A phenylalanine on a loop of the target offered a broad, nonpolar ring for a binder to rest against. Beside it lay a helical stretch rich in hydrophobic side chains, with a few charged residues around the site. The target was a PTS sugar transporter subunit IIB from Actinomycetota, possibly a single domain of it, and the binder was a nanobody. Every structure and binding effect here came from computation, so each is a plausible estimate and none is a measurement.

Target sequence: MKIIAVCGMGIGTSVLLKMNAEKVLETLGVSAEVQAADISKAKVDGPSADIILTTPELVYQLEKMPGKIVAIDHVFDLVEIREKLSAALS

Starting nanobody: QVQLAESGGGLVQAGGSLRLSCAASGRTESFFGLGWFRQAPGKERDFVAGIIVSYDIKYYADSVKGRFTITRDNYKNTLYLQMDSLKPEDTAVYYCKGVSIDEKSYEAFEVWGQGTLVTVSS

A model of the two together, with the target as the first chain:
């Protein structure tokens, strides 16, 4: 399983989202590769991803991707990320 | 290395206010993100408020939005949490977290403070 983490505030915020997603996946017992990306890289690699983990302001640029688009309102909030990733994985 | 130290916790009546401080000390570390988390007895550590430093973008958990305000003083290298309209449900140990990002390696590193207790009596 491949997940791309992409935020609109540049690569640093994408890496933060990646780190938090990895913590959540470990808690859920799910094996997945999480890749941090900026928007340009996400558009190139997005067709190969099962899930695109993003923020609301980017959804419209990514909505045509074949994988699931999961929008995270609070990138620091592990509870939110867990709830939304669990729903996407079920 | 960088260390975080929280202060400002205590006992307060419901409806009251407190301001928590988180002082960063140590060498050369530049935080990408800073945040406040809390842990009530028997519960997991929950997100309260966070800031992305370079963009000054602030996030608040829904349960505290409108009541809590996160601010940062670059000059004093200190993060604050102003807590107004406190409720008994806000009783917890409050932790400060700092996140550094190495953009070349795409690695994130975090450091936690030791926590400060806030008790809100009814």
């Amino acid at each position: 399983m491949k997940i791309i983490a992409v935020c609109g505030m540049g690569i640093g915020t994408s890496v933060l989202l990646k780190m938090n997603a990895e913590k959540v996946l470990e808690t859920l017992g799910v094996s997945a590769e999480v890749q941090a990306a900026d928007i340009s890289k996400a558009k190139v690699d997005g067709p190969s991803a099962d899930i695109i983990l993003t923020t609301p302001e980017l959804v419209y640029q990514l909505e045509k991707m074949p994988g699931k688009i999961v929008a995270i309102d609070h990138v620091f909030d592990l509870v939110e990320i867990r709830e939304k990733l669990s729903a996407a994985l079920s | 290395q960088v260390q975080l130290a929280e202060s400002g916790g205590g006992l307060v009546q419901a409806g009251g206010s407190l301001r928590l401080s988180c002082a960063a000390s140590g060498r050369t570390e530049s935080f990408f993100g800073l945040g406040w988390f809390r842990q009530a007895p028997g519960k997991e550590r929950d997100f309260v408020a966070g800031i992305i430093v370079s963009y000054d973008i602030k996030y608040y958990a829904d349960s505290v939005k409108g009541r809590f305000t996160i601010t940062r003083d670059n000059y004093k290298n200190t993060l604050y949490l102003q807590m107004d309209s406190l409720k008994p449900e806000d009783t917890a140990v409050y932790y400060c977290k700092g996140v550094s990002i190495d953009e070349k390696s795409y690695e994130a590193f975090e450091v936690w403070g030791q926590g400060t207790l806030v008790t809100v009596s009814s």

Numbering runs sequentially along each chain, without an antibody scheme. Target residues are labelled as such, and all others belong to the binder.

At the start, framework F47 and the CDR2 residues I52 and Y59 surrounded that phenylalanine, target F76. CDR3 lay along target I11, V15, L16 and M19, while E44 and E110 formed salt bridges with target R82 and K23, respectively. Each trial mutated the working design, meaning the best one so far, and was judged against it.

Trial 1 changed E to T at position 107 in CDR3, where the glutamate only grazed target V15. Grafting this mutation onto the starting design improved its predicted grip, and T107 was kept. Threonine made equally little contact, so the contacts did not explain the gain. Removing a charge beside a hydrophobic surface may have helped.

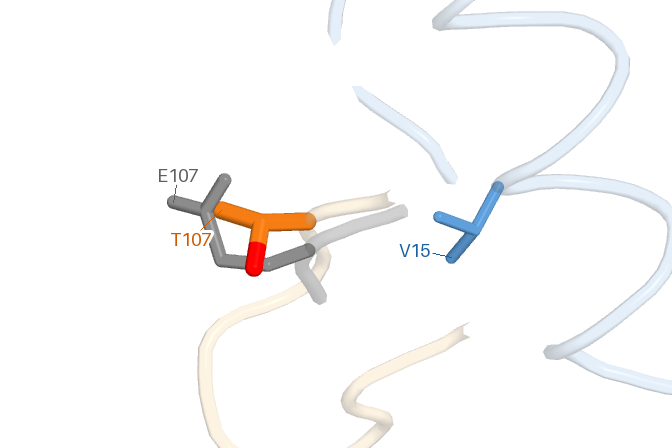
E to T at position 107 near target V15, with the old side chain gray, the new one orange and target residues blue. The close-ups each come from a single predicted structure, whose polar contacts are dashed; only those that persist from model to model count as bonds in the text.

Trial 2 combined I to M at positions 52 and 101 with E to F at position 103. The old residues rested on target F76, V15 and I11, respectively. Modelled binding worsened, and the set was dropped. M52 additionally reached target T13 and L16, and M101 stayed on target V15, but F103 found no steady partner. F32 lost target T13, and Y55 lost its hydrogen bond to the backbone of target M9. The longer methionine at 52 may have displaced its neighbours.

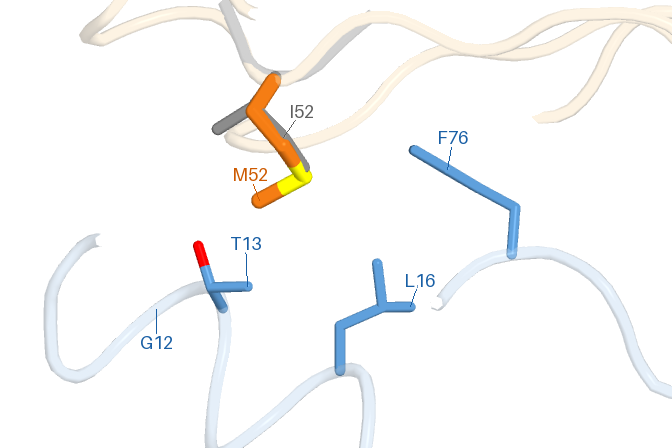
I to M at position 52, with target G12, T13, L16 and F76.

Trial 3 changed L to M at position 34 in CDR1, S to E at position 105 and Y to L at position 106. L34 brushed target F76 and S105 had no steady contact. Y106 lay against target I11, V15 and A36, its backbone hydrogen-bonded to target K18. The prediction was enhanced binding, and all three were kept. L106 gave up only target A36, while the other two stayed peripheral. Leucine seemed sufficient for this aliphatic patch, though the contacts showed no clear source of the gain.

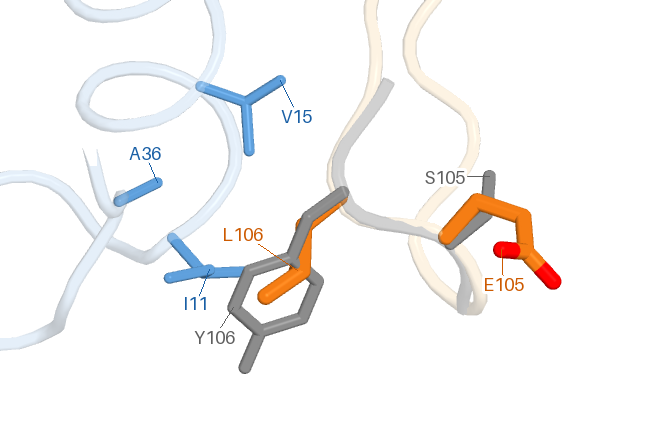
Y to L at position 106 and S to E at position 105, with target I11, V15 and A36.

Trial 4 changed K to R at position 97 and V to N at position 99, both in CDR3. K97 sat near the like charge of target K23, and V99 covered target L16 and M19. The pair greatly loosened the predicted grip and was discarded. R97 only skimmed target N20 and F76, and N99 lost target M19. Placing a polar amide against hydrophobic side chains plausibly cost more than any relief of repulsion repaid.

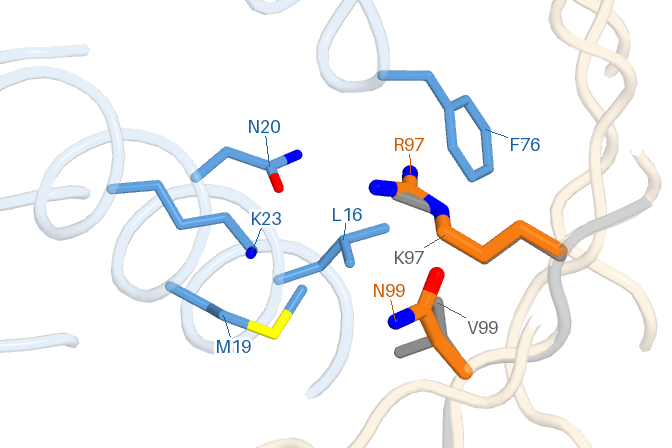
V to N at position 99 and K to R at position 97, with target L16, M19, N20, K23 and F76.

Trial 5 changed only I to L at position 101, which rested on target V15. Computed binding worsened, so isoleucine stayed. L101 added target G12, F32 gained target L16 and I52 gained target T13, while Y55 lost its packing on target M9. Added contacts therefore did not guarantee improvement. Isoleucine branches closer to the backbone, and that shape may have fitted better.

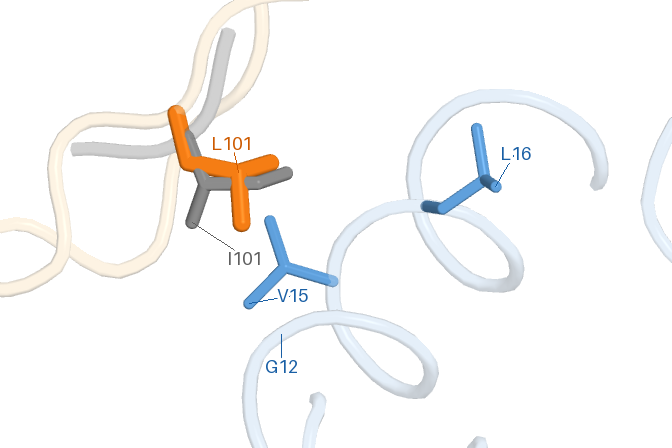
I to L at position 101, with target G12, V15 and L16.

Trial 6 changed F to L at position 32, I to L at position 101 and E to L at position 110. F32, in CDR1, covered target G12 and T13, I101 touched target V15, and E110 paired with target K23. The forecast was much weaker binding, and the set was rejected. No reliable bound arrangement emerged. Losing a ring and a salt bridge, on top of an already unfavorable mutation, may have been too much.

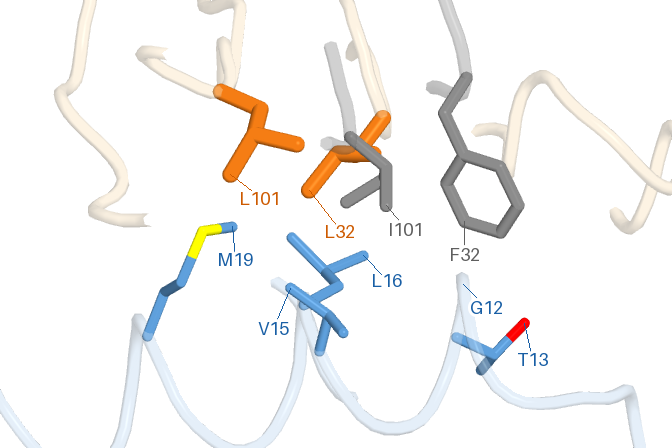
F to L at position 32 and I to L at position 101, with target G12, T13, V15, L16 and M19.

Trial 7 changed E to K at position 110, the CDR3 partner of target K23. This mutation alone sharply loosened the predicted grip, and glutamate was retained. The salt bridge vanished, K110 merely brushed target M19, and K97 no longer sat near target K23. The likely cause was an attraction replaced by repulsion between lysines.

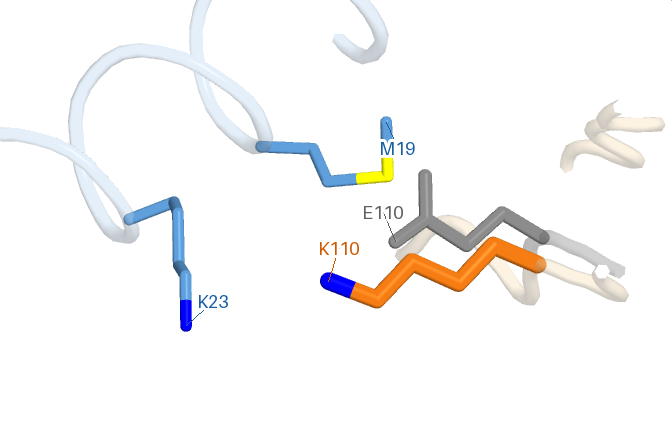
E to K at position 110, with target M19 and K23.

Trial 8 changed F to H at position 32, over target G12 and T13, and I to R at position 57, against target M9. Modelled binding improved, and both joined the working design. H32 kept the packing and added hydrogen bonds to target T13, including its backbone. R57 still leaned on target M9, and I101 gained target L16. A ring that could also hydrogen-bond probably suited the threonine, although R57 may have contributed too.

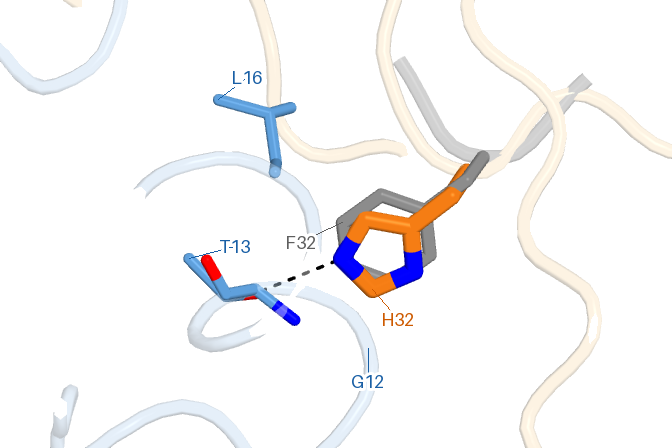
F to H at position 32, with target G12, T13 and L16.

Trial 9 changed V to I at position 53, Y to H at position 55 and E to Y at position 103. V53 had no steady contact, Y55 packed against target M9 and hydrogen-bonded to its backbone, and E103 touched target I11. The prediction was stronger binding, and all three were carried forward. I53 stayed off the interface, H55 kept the packing without the bond, and Y103 spread over target I11 and G12. I52 gained target T13, while I101 lost target L16. Tyrosine may have covered this nonpolar spot better than glutamate, but phenylalanine had not settled there in trial 2, so a ring alone seemed no guarantee.

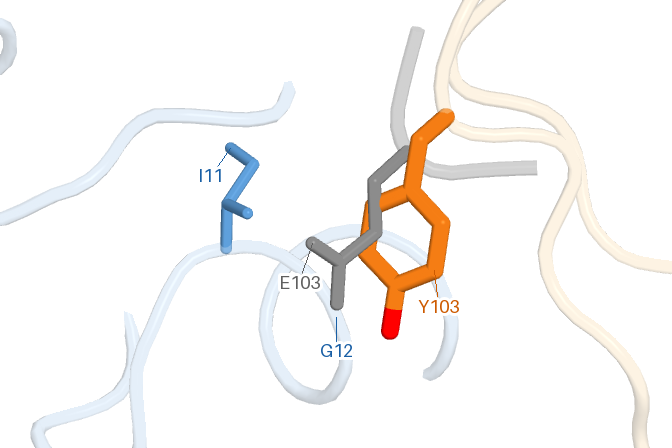
E to Y at position 103, with target I11 and G12.

Trial 10 changed I to V at position 52 and Y to R at position 59. By then I52 touched target M9, T13 and F76, and Y59 spanned target M9 and the loop from D73 to F76. Together the mutations weakened the predicted grip severely and were dropped. V52 lost target T13, and R59 held only target H74. A flexible, charged chain was probably a poor substitute for a broad ring.

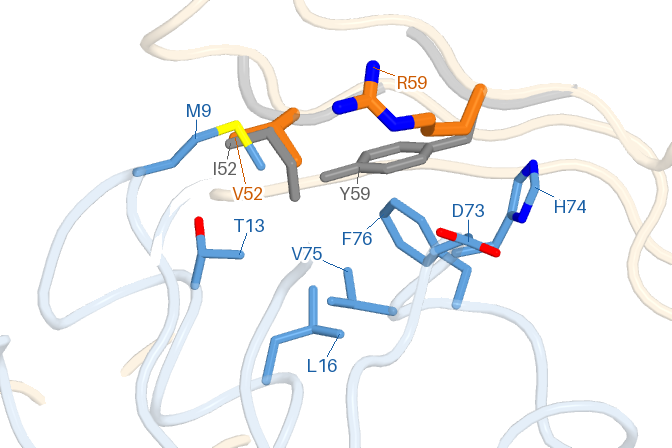
Y to R at position 59 and I to V at position 52, with target M9, T13 and D73 to F76.

Trial 11 changed G to P at position 33 in CDR1, where glycine scarcely reached target F76. Computed binding fell steeply, so glycine stayed. P33 made no steady contact, and neighbouring H32 lost target G12 and its hydrogen bonds to target T13. Proline restricts the backbone and probably pulled the histidine out of place.

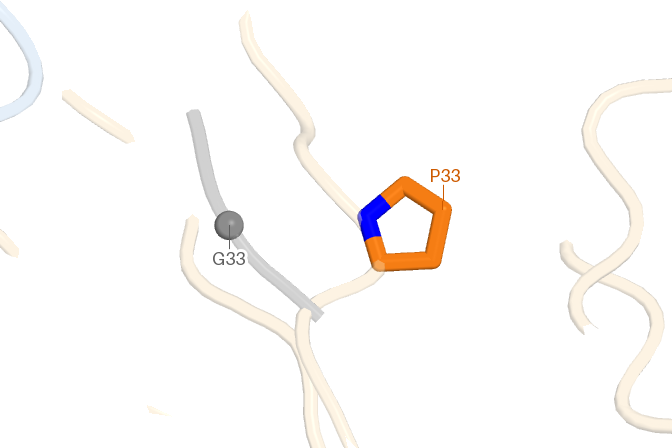
G to P at position 33, with the old binder laid onto the new pose and no target residue close enough to draw.

Trial 12 changed I to E at position 52, I to S at position 101 and L to M at position 106. I52 lay among target M9, T13 and F76, I101 on target G12 and V15, and L106 on target I11 and V15. The forecast was far poorer binding, and none was kept. The binder could not be placed with confidence, plausibly because two hydrophobic contacts had become charged or polar.

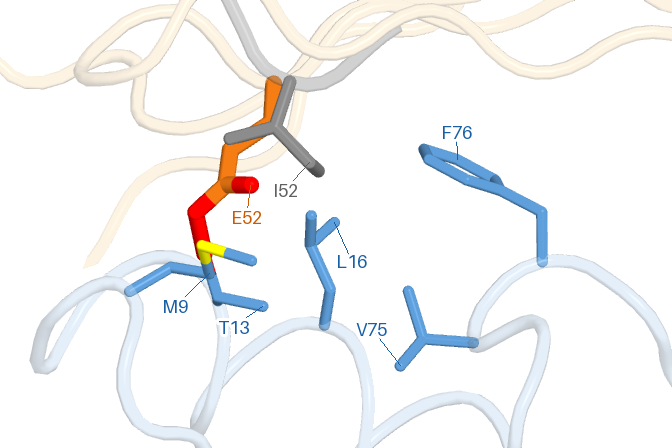
I to E at position 52, with target M9, T13, L16, V75 and F76.

Trial 13 changed Y to F at position 59, I to F at position 101 and L to T at position 106. Y59 lay along the target F76 loop, and the other two shared target V15. The set greatly reduced the predicted grip and was discarded. F59 lost target D73 and V75, F101 kept its partners, and T106 barely reached target V15. V99 and E110 lost their packing on target M19, and Y103 left target I11. CDR3 had apparently loosened, so the missing tyrosine hydroxyl could not be blamed alone.

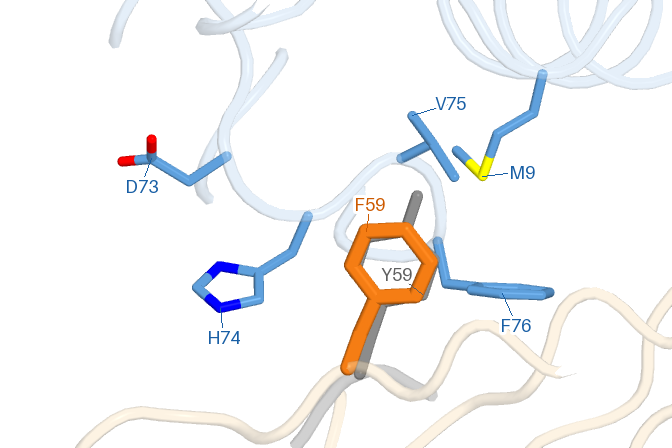
Y to F at position 59, with target M9 and D73 to F76.

Trial 14 changed I to F at position 51, R to K at position 57 and Y to G at position 59, all in CDR2. I51 grazed target F76, R57 touched target M9, and Y59 covered the target loop. Modelled binding worsened, and the working design stood. F51 and K57 matched their predecessors, while G59 only skimmed target H74. I52 lost target T13 and E110 lost target M19. F37 and K97 gained target F76, perhaps partly offsetting the missing ring.

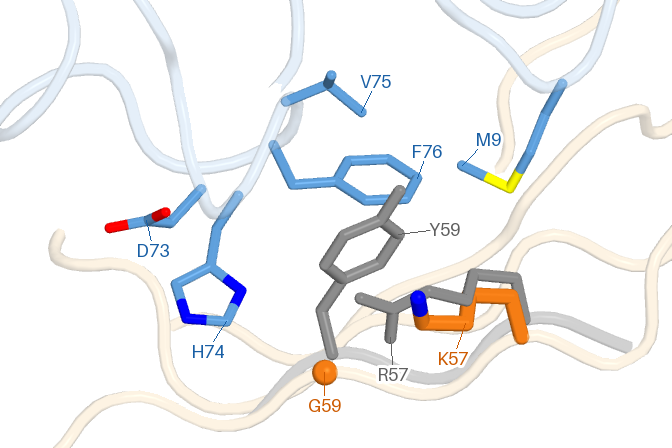
Y to G at position 59 and R to K at position 57, with target M9 and D73 to F76.

Trial 15 changed I to P at position 51, Y to F at position 103 and A to I at position 108. I51 lightly touched target F76, Y103 covered target I11 and G12, and A108, in CDR3, met target M19. The prediction was a large loss of binding, and all were rejected. No dependable complex emerged. Proline may have distorted CDR2, or isoleucine may have crowded target M19.

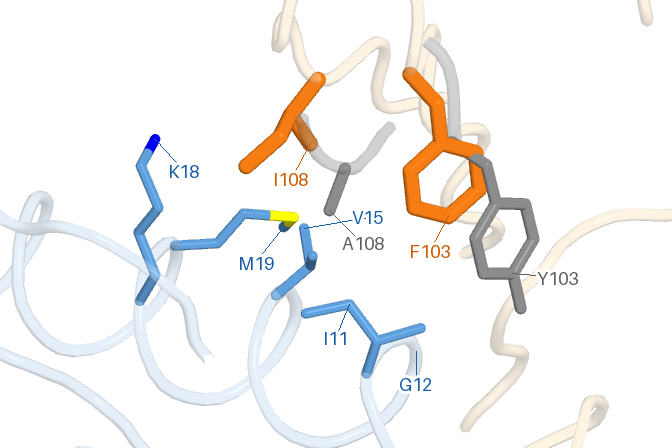
A to I at position 108 and Y to F at position 103, with target I11, G12, V15, K18 and M19.

Trial 16 restored starting residues through H to F at position 32, H to Y at position 55 and R to I at position 57. H32 had hydrogen-bonded to target T13, and the others touched target M9. The predicted grip loosened, so the reversions were dropped. Y55 regained its bond to the target M9 backbone and I57 kept its packing, but F32 could not hydrogen-bond. I52 lost target M9 and T13, and I101 lost target G12. This supported a role for H32 without isolating it.

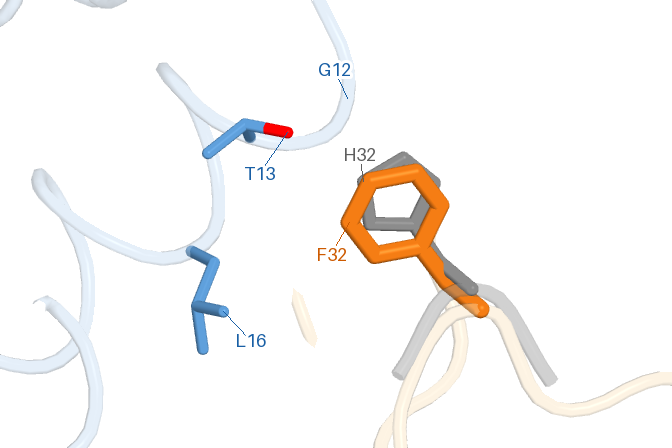
H to F at position 32, with target G12, T13 and L16.

Trial 17 changed I to V at position 52, R to I at position 57 and Y to H at position 103. I52 touched target M9, T13 and F76, R57 touched target M9, and Y103 covered target I11 and G12. Computed binding declined, and none was retained. I57 held its contact, V52 again lost target T13, and H103 only grazed its partners. The smaller side chains at 52 and 103 probably left the surface less well covered.

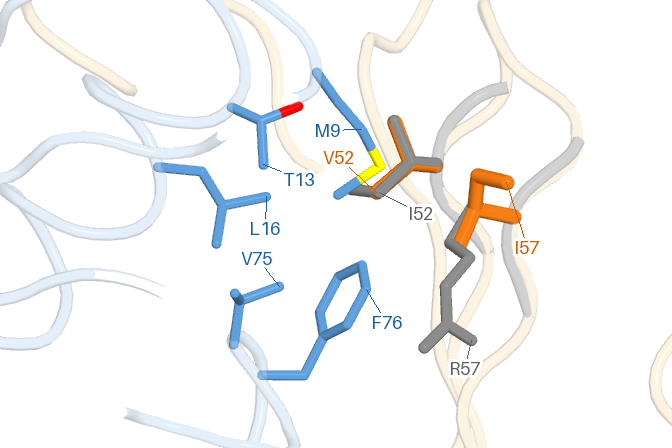
I to V at position 52 and R to I at position 57, with target M9, T13, L16, V75 and F76.

Trial 18 changed G to T at position 33, Y to E at position 59 and L to R at position 106. G33 was just within reach of target F76, Y59 spanned that loop, and L106 lay on target I11 and V15. The forecast was much weaker binding, and the set was dropped. T33 packed against target F76, and R106 hydrogen-bonded to the target A36 backbone but left target V15. E59 retained only target F76, F47 and Y60 lost target H74, and I52 lost target T13. The new contacts apparently could not repay the lost packing.

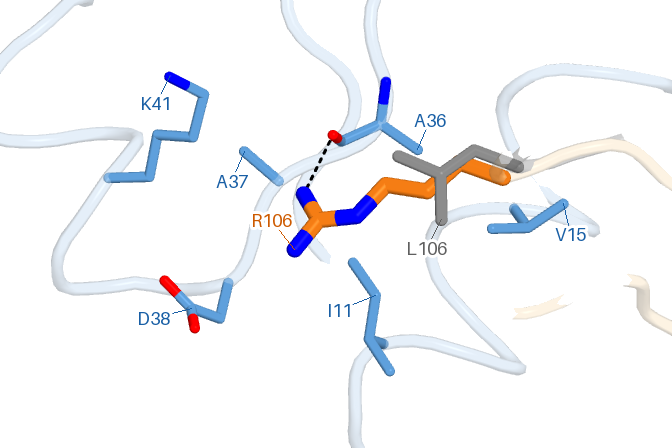
L to R at position 106, with target I11, V15, A36, A37, D38 and K41.

Trial 19 changed I to V at position 52, among target M9, T13 and F76, and A to L at position 108, against target M19. The pair markedly loosened the predicted grip and was rejected. V52 kept only target F76, and F47 lost target H74. L108 reached target L16 as well as M19, but V99 lost both, suggesting that leucine had crowded out its neighbour.

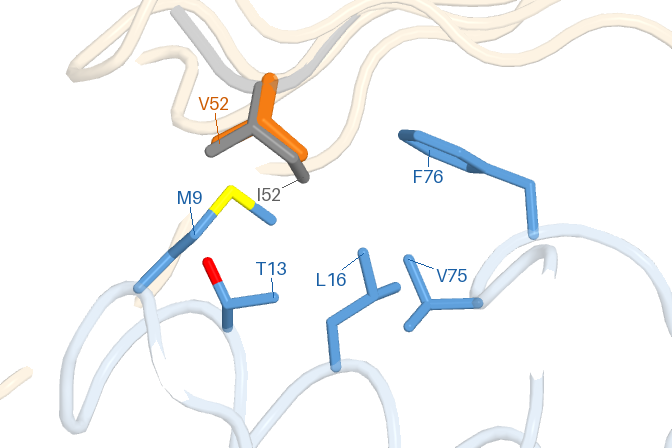
I to V at position 52, with target M9, T13, L16, V75 and F76.

The best design overall came from trial 9. It carried H32, M34, I53, H55, R57, Y103, E105, L106 and T107, had a confidently modelled interface, and was predicted to bind far better than the start.

Final nanobody: QVQLAESGGGLVQAGGSLRLSCAASGRTESFHGMGWFRQAPGKERDFVAGIIISHDRKYYADSVKGRFTITRDNYKNTLYLQMDSLKPEDTAVYYCKGVSIDYKELTAFEVWGQGTLVTVSS

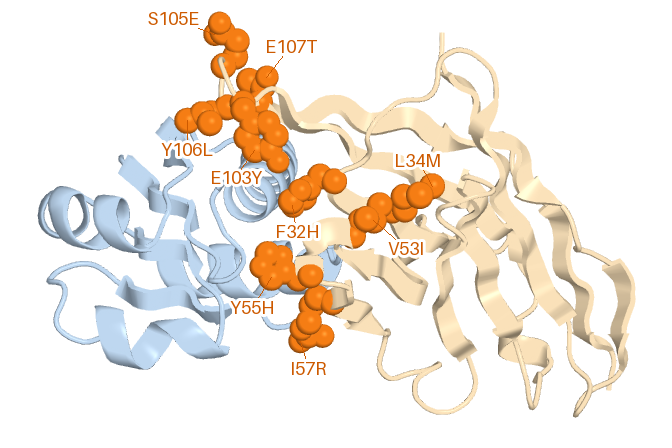
The final complex, with the target pale blue, the binder pale orange and side chains that differ from the start as orange spheres.

The predictions favored close-fitting hydrophobic side chains on two patches. Around target M9 and the F76 loop, these were I52 and Y59, joined by the untested F47. Along the target helix they were V99, I101, L106 and a small A108, with Y103 over target I11 and G12. The favored polar partners were a hydrogen-bonding H32 at target T13 and an acidic E110 at target K23. The salt bridge from E44 to target R82 persisted but was never tested.

The clearest things to avoid, each predicted from a single mutation, were lysine at 110, proline at 33 and leucine at 101. Combined mutations also argued, less directly, against replacing I52 or Y59, enlarging A108, or putting polar side chains at 99, 101 or 106. Overall, the predictions favored a binder that covered the target's nonpolar surface without crowding its own residues, and that met the polar groups with complementary ones.